The target is an Smr domain-containing protein from Burkholderiales.

Target sequence: MLQALSDEIDVESLLDTDETLSFRRDTISLEVVRKLRRGHWSLQAQLDLHGLRRDGAREALGHFISDSARLGLRCVRVIHGKGHGSPGREPVLKGRVRRWLVQKQEVLAFVQARASDGGTGALIVLLNSP

Starting nanobody, numbered sequentially: QVQLQESGGGLVQAGGSLRLSCAASGRSFENYVMAWFRQTPGKEREFVAAIMGIAGGTLYADSVKGRLTISRGNAKNTVSLQMNVLKPDDTAVYYCAAERVNSGLDFAYWGQGTQVTVSS

Modelled complex:
């Protein structure tokens, strides 16, 4: 039992890879995540968090997600940066943005952006649009 | 009394740049979506770009992505449209608009427009 669970977890981790750090609600199928990763939905809005401090970035992200959902937007891009900072600049937001997004009920799924959409410095977010 | 006033239009050669500005007065538009539309004679107004309230998230029409940049001024009652690599097809009257986030994208406030003309 323990070995079978570890093997299944290992395989699914490789398919979703930690480097992409994808997320989906329980009701969202893996096919939706694949479509999102392939660019099935047009990017309707974007938020650039580059250079923002942690608290300011958290507040901006919360407002952006809520406002985007109220406006009926389905798919948006969040740019958080790749972590290559100069001395004296604020810390990288990369891991924190993912943790903040899962807390918003409007977020159905997210994936790492394709290279053309910002790569490892950005997330593509699918919203609950009524 | 709410007013939106555009400025910065003019004549420019293809490949050139212009920066449009929109000043809002009469109330705070900090929580509003502020947007640019454009219109050529005989055609419907076309969405160009928008910037969301405090968050500063941006939306762009596909036809202008990569060439035009919307930003909000330090006073938060101004919005700018930086226009680079201009093409003759960008010739239009450009309108500033504003709307509350929770009212959808049906814009209630409009400026009088500023002419942009791009010559070959």
């Amino acid at each position: 039992m323990l070995q079978a669970l570890s093997d299944e977890i290992d395989v699914e981790s490789l398919l979703d890879t930690d480097e992409t750090l994808s997320f989906r609600r329980d009701t969202i199928s893996l096919e939706v995540v694949r479509k999102l990763r392939r660019g099935h939905w047009s990017l309707q809005a974007q938020l650039d968090l580059h250079g923002l401090r942690r608290d300011g970035a958290r507040e901006a992200l919360g407002h952006f997600i809520s406002d985007s959902a109220r406006l009926g937007l389905r798919c948006v891009r969040v740019i958080h940066g790749k972590g290559h900072g100069s001395p004296g600049r604020e810390p990288v937001l990369k891991g924190r943005v993912r943790r903040w997004l899962v807390q918003k009920q409007e977020v159905l799924a997210f994936v790492q952006a394709r290279a053309s959409d910002g790569g490892t410095g950005a997330l593509i977010v699918l919203l609950n649009s009524p | 009394q709410v007013q939106l006033q555009e400025s910065g239009g003019g004549l420019v050669q293809a490949g050139g740049s212009l920066r449009l500005s929109c000043a809002a007065s009469g109330r705070s538009f900090e929580n509003y979506v502020m947007a640019w539309f454009r219109q050529t004679p005989g055609k419907e107004r076309e969405f160009v770009a928008a910037i969301m309230g405090i968050a500063g998230g941006t939306l762009y029409a596909d036809s202008v992505k990569g060439r035009l940049t919307i930003s909000r001024g330090n006073a938060k009652n101004t919005v700018s449209l930086q226009m680079n690599v201009l093409k003759p097809d960008d010739t239009a009257v450009y309108y500033c608009a504003a709307e509350r986030v929770n009212s959808g994208l049906d814009f209630a406030y409009w400026g009088q427009g500023t002419q942009v003309t791009v010559s070959s």

All structures and binding effects described here are computed predictions, not laboratory measurements.

## Mutant 1: S28T and M52I

Problem: Predict the consequence of S28T plus M52I for target engagement.

Solution: Stronger engagement is predicted. In the binder's CDR2, Met52 lies against target Phe64, Ser68 and Leu71. The shorter Ile52 keeps only Leu71, which the binder's Val33 now reaches too, so a compact, branched side chain may let the binder settle around that leucine. Position 28 in CDR1 makes no steady contact as serine or threonine, though the two mutations' effects cannot be separated. Both carry forward into the baseline, our best design so far.

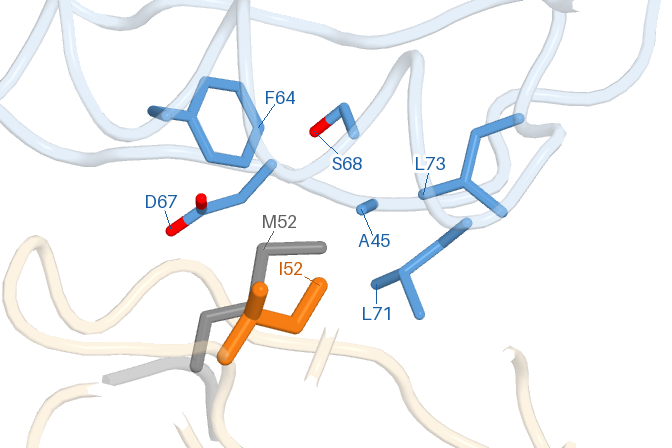
M52I, with the old side chain in gray, the new one in orange, and target residues including Phe64, Ser68 and Leu71 in blue. Here and below, any dashes link polar atoms that lie close in one sampled model; some don't hold up in repeat predictions, and the text doesn't count them.

## Mutant 2: A55F and L59Y

Problem: Is the A55F, L59Y mutant a gain or a loss for binding?

Solution: Seemingly a large loss, with no reliable complex predicted. The binder's Ala55 nestles against Ala60, His63 and Phe64 on a target helix, while its Leu59 meets target Gln44 and Ala45. An aromatic ring may be too bulky at either CDR2 site, or both. The baseline stays.

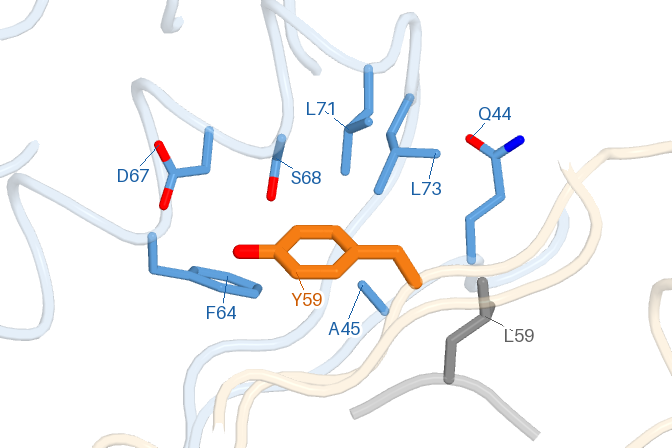
L59Y, shown with target residues including Gln44, Ala45 and Leu73.

## Mutant 3: L105I

Problem: Would the nanobody bind better or worse after L105I?

Solution: Worse, according to the prediction. Leu105 in CDR3 rests on target Leu71, whereas Ile105 has no consistent partner. The two side chains are equal in size, but isoleucine branches closer to the backbone, which may spoil the reach. We keep leucine.

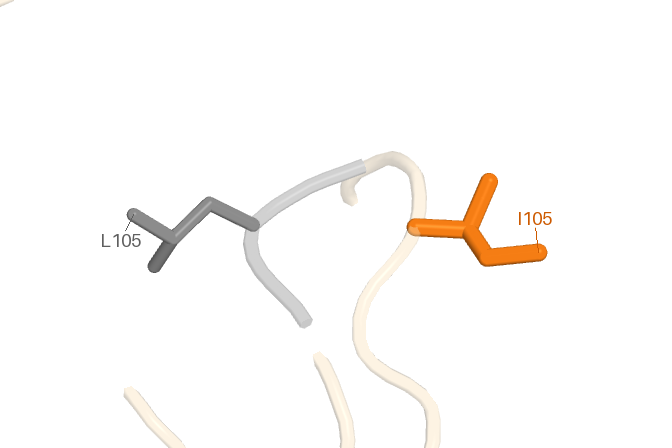
L105I, with the old binder laid onto the new pose and no target residue near enough to draw.

## Mutant 4: L59T and V101Y

Problem: What do L59T and V101Y together do to target engagement?

Solution: Much weaker engagement is expected. In the baseline, binder Leu59 covers target Gln44 and Ala45, and Val101 in CDR3 sits against target Asp67, Arg70 and Leu71. The mutant cannot be placed with confidence. Threonine offers less nonpolar surface and tyrosine may crowd the helix, so either could be responsible. Neither is kept.

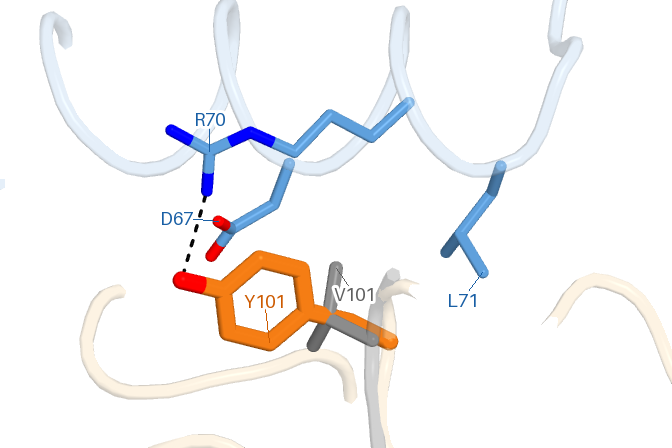
V101Y, shown with target Asp67, Arg70 and Leu71.

## Mutant 5: G57W and V101S

Problem: Would you call G57W with V101S a gain or a loss?

Solution: A large predicted loss, leaving no convincing binding arrangement. Gly57 in CDR2 grazes target Gln46, Leu47 and Phe64, where tryptophan may not fit. Serine, meanwhile, removes the branched hydrocarbon that binder Val101 presents to the helix. Both explanations are plausible, and both mutations are dropped.

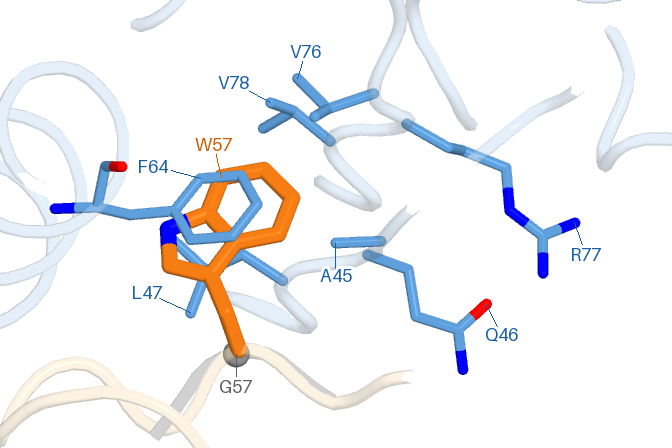
G57W overlaid on the earlier pose, with target residues including Gln46, Leu47 and Phe64.

## Mutant 6: V101I

Problem: Does the nanobody bind better or worse after V101I?

Solution: Neither; predicted binding is similar. Isoleucine preserves valine's contacts with target Asp67, Arg70 and Leu71, and binder Ile52 picks up Asp67. The site seems to accept one more carbon on a branched, nonpolar side chain without rewarding it. The baseline retains Val101.

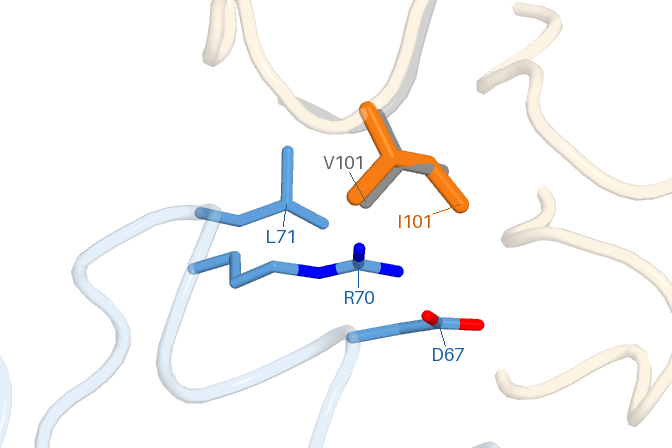
V101I beside target Asp67, Arg70 and Leu71.

## Mutant 7: G57S and V101Y

Problem: Predict how engagement responds to G57S plus V101Y.

Solution: Modelled engagement is far weaker, and no dependable pose emerges. Tyrosine again replaces the binder valine facing target Asp67, Arg70 and Leu71, adding to the suspicion that a ring is too large there. Yet binder Gly57 also acquires a side chain close to the target, so the cause remains open. The baseline is unchanged.

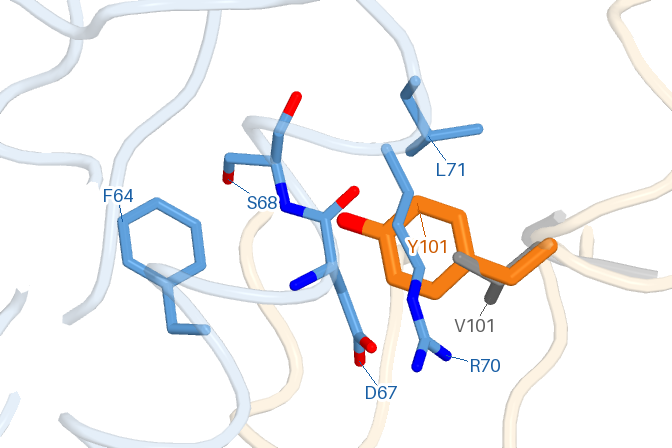
V101Y overlaid on the earlier pose, with target residues including Asp67, Arg70 and Leu71.

## Mutant 8: V101A

Problem: Is V101A a gain or a loss for binding?

Solution: A large computed loss, this time from a single mutation. Alanine lacks the two methyl groups that valine extends toward target Asp67, Arg70 and Leu71, and the complex becomes uncertain. Even charged residues have carbon atoms to pack against, and covering these alongside the leucine appears important. Val101 stays.

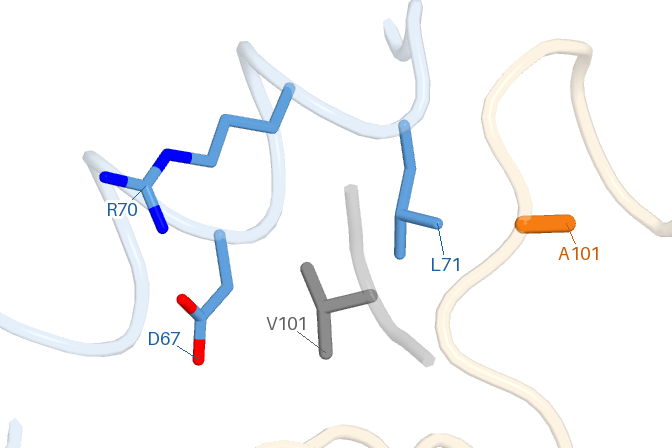
V101A overlaid on the earlier pose, with target Asp67, Arg70 and Leu71.

## Mutant 9: A55S

Problem: Would the nanobody bind better or worse after A55S?

Solution: Better, the prediction says. Ser55 touches the same target residues as alanine: Ala60, His63 and Phe64. Elsewhere, binder Ile52 gains contact with target Asp67, and binder Lys65 hydrogen-bonds to the backbone of target Leu43. Serine may subtly adjust how CDR2 sits, although its own contacts do not explain the gain. A55S joins the baseline.

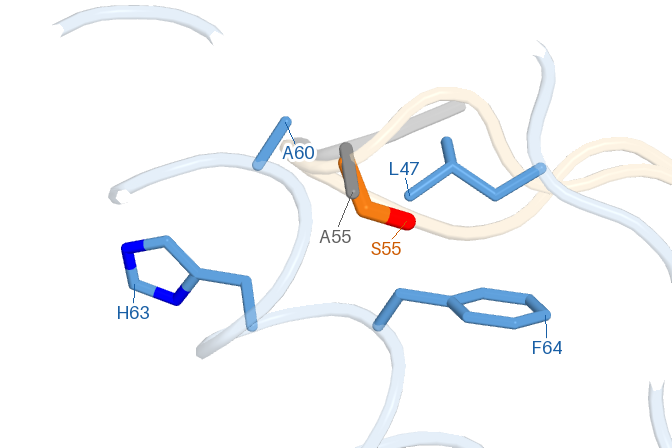
A55S among target Leu47, Ala60, His63 and Phe64.

## Mutant 10: N102R

Problem: What is the consequence of N102R for target engagement?

Solution: Stronger engagement is expected. Asn102 in CDR3 has no steady partner, and Arg102 only brushes target Arg70 and Leu71. Next door, however, binder Ser103 forms a backbone-to-backbone hydrogen bond with target Arg70, while the bond from binder Lys65 to target Leu43 disappears. Two arginines offer no charge attraction, so the benefit may come from repositioning the loop. N102R carries forward.

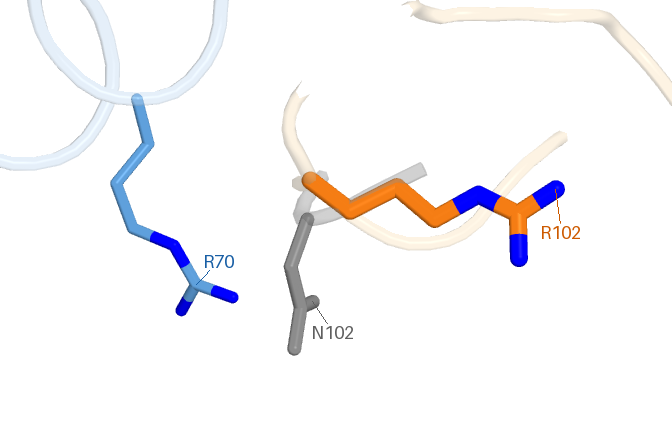
N102R, shown with target Arg70.

## Mutant 11: T58V

Problem: In your view, is T58V a gain or a loss?

Solution: Seemingly neither; a predicted wash. Thr58 in CDR2 hydrogen-bonds to Gln46 on a target strand, backbone to backbone. The similarly shaped valine keeps that bond and adds some packing against the same residue, suggesting that threonine's hydroxyl is dispensable. The baseline keeps Thr58.

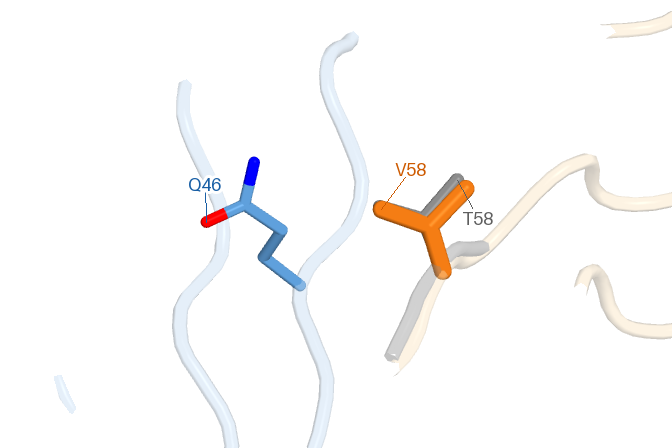
T58V beside target Gln46.

## Mutant 12: G57S and R102K

Problem: Would the nanobody bind better or worse after G57S and R102K?

Solution: Far worse in the prediction, with no trustworthy placement on the target. Both original residues make only glancing contact, binder Gly57 with target Gln46, Leu47 and Phe64, and binder Arg102 with target Arg70 and Leu71. Because lysine preserves the charge, suspicion leans toward the loss of glycine's small size and flexibility, but G57S is not tested alone. Neither mutation is adopted.

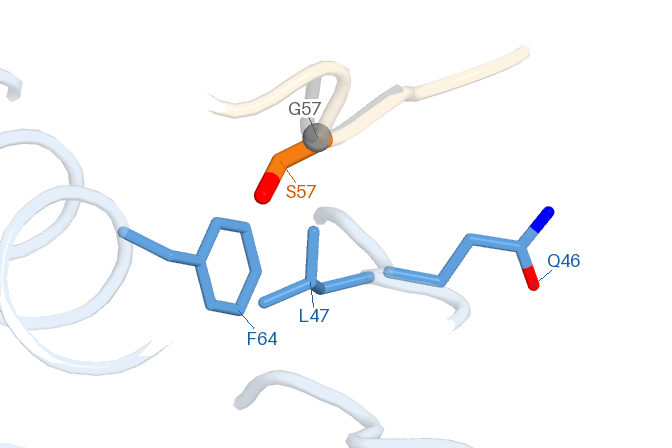
G57S overlaid on the earlier pose, with target Gln46, Leu47 and Phe64.

## Mutant 13: S55A

Problem: Predict the effect of S55A on engagement, now that the binder carries Arg102.

Solution: Computed engagement is weaker. Ala55 still meets target Ala60 and Phe64 but loses His63, and the backbone bond between binder Ser103 and target Arg70 goes too. This suggests that serine in CDR2 helps seat the binder in a way that also benefits CDR3. Ser55 remains.

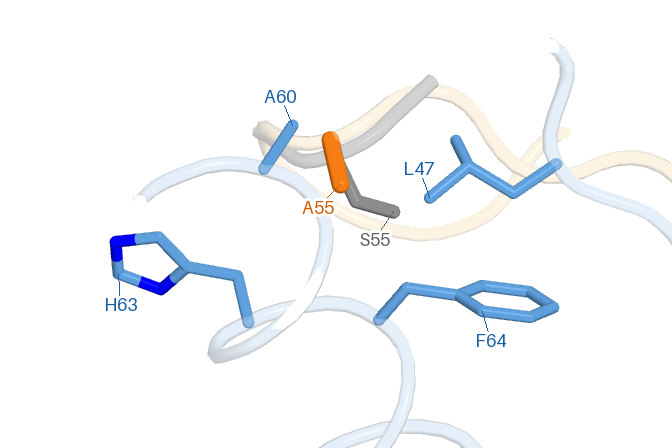
S55A, shown with target Leu47, Ala60, His63 and Phe64.

## Mutant 14: I54V

Problem: Does I54V count as a gain or a loss?

Solution: Neither, as modelled binding is about the same. Ile54 in CDR2 leans on target His63, and valine does likewise with one carbon fewer. That carbon apparently adds little. The baseline keeps isoleucine.

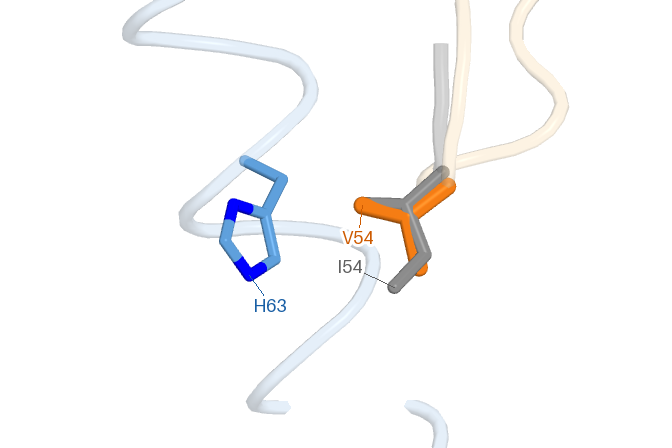
I54V beside target His63.

## Mutant 15: G53E and T58F

Problem: Would binding be better or worse with G53E and T58F?

Solution: Worse, by prediction. Binder Gly53 lightly touches target Asp67, whereas Glu53 makes no lasting contact, perhaps because the negative charges repel. Binder Phe58 keeps the backbone bond to target Gln46 and also packs against it.

Elsewhere, binder Asn31 gains a hydrogen bond to target Asp67, but the binder's Ser55 and Leu59 lose target Ala60 and Ala45, respectively. Either mutation could be shifting CDR2, and neither is kept.

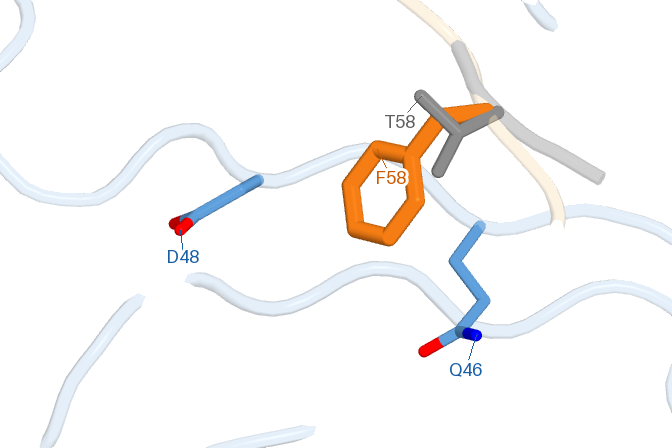
T58F, shown with target Gln46 and Asp48.

## Mutant 16: S55N

Problem: What does S55N do to target engagement?

Solution: Much weaker engagement is predicted, without a well-defined complex. Binder Ser55 fits against target Ala60, His63 and Phe64. Asparagine is also polar, but its amide takes more room. A tight size limit would explain this result and is consistent with the earlier mutant containing A55F. Serine stays.

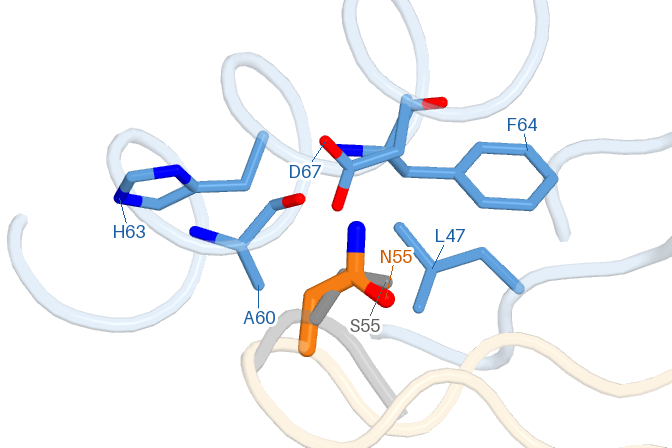
S55N overlaid on the earlier pose, with target residues including Ala60, His63 and Phe64.

## Mutant 17: V101A with Ser55 and Arg102

Problem: On the current baseline, is V101A a gain or a loss?

Solution: Again a large predicted loss. This time the binder can be placed, showing that Ala101 retains target Asp67 but no longer reaches Arg70 or Leu71. The mutations adopted since the earlier attempt apparently cannot make up for that missing packing. Val101 is retained.

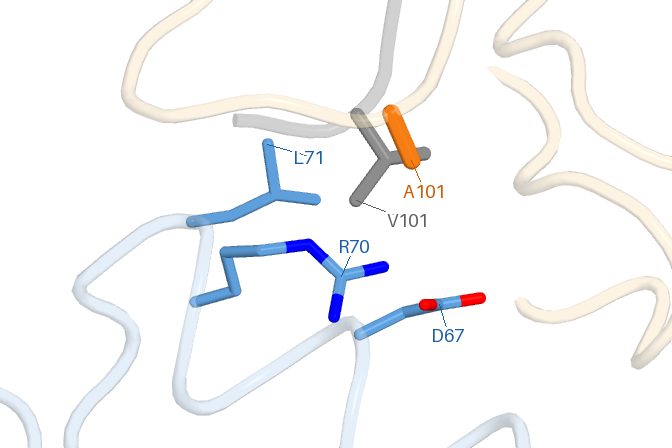
V101A, shown with target Asp67, Arg70 and Leu71.

## Mutant 18: G56S

Problem: Would the nanobody bind better or worse after G56S?

Solution: It is expected to bind worse. Position 56 in CDR2 only skims target Leu47 as either glycine or serine, so the contacts do not explain the difference. The loop may prefer a backbone shape that glycine adopts more easily. Gly56 stays.

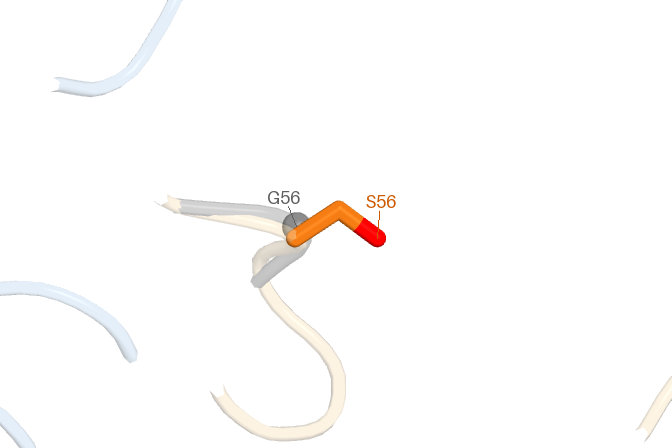
G56S, with no target residue close enough to draw.

## The resulting design

The best design overall is mutant 10, which carries S28T, M52I, A55S and N102R. It is predicted to bind far better than the starting nanobody, and its interface is modelled with confidence.

Final sequence: QVQLQESGGGLVQAGGSLRLSCAASGRTFENYVMAWFRQTPGKEREFVAAIIGISGGTLYADSVKGRLTISRGNAKNTVSLQMNVLKPDDTAVYYCAAERVRSGLDFAYWGQGTQVTVSS

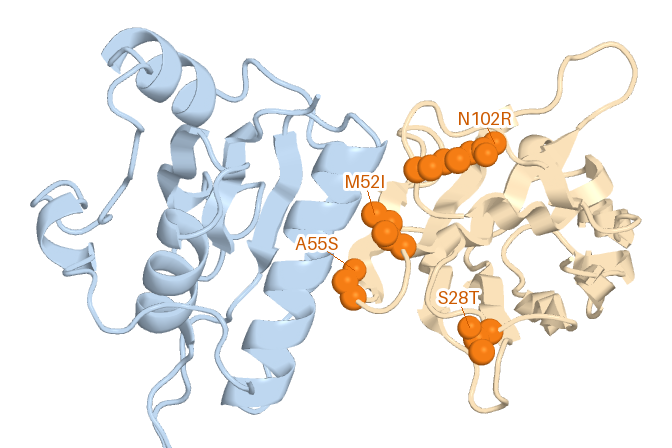
The whole final complex, with the target in pale blue, the binder in pale orange, and side chains that differ from the start as orange spheres.

## What this target wants

The predictions favor compact, nonpolar packing around target Leu71, supplied by the binder's Val33, Ile52, Val101 and Leu105. Binder position 101 does well with valine or isoleucine and very poorly with alanine, while 105 prefers leucine to isoleucine. Against target Ala60, His63 and Phe64, binder position 55 favors a small residue, with serine ahead of alanine and asparagine far behind. Its neighbor at 54 accepts isoleucine or valine.

Backbone hydrogen bonds flank this patch, joining binder position 58 to target Gln46 and binder Ser103 to target Arg70. Threonine and valine serve about equally at 58, and arginine is favored over asparagine at 102. Binder Leu59 extends the packing to target Gln44, Ala45 and Leu73.

The predictions also favor leaving the CDR2 glycines alone, with direct evidence for Gly56 and only paired mutations for Gly53 and Gly57. Aromatic rings at binder positions 55, 57, 58, 59 and 101 are best treated with caution: every mutant introducing one fares worse, though always alongside a second change.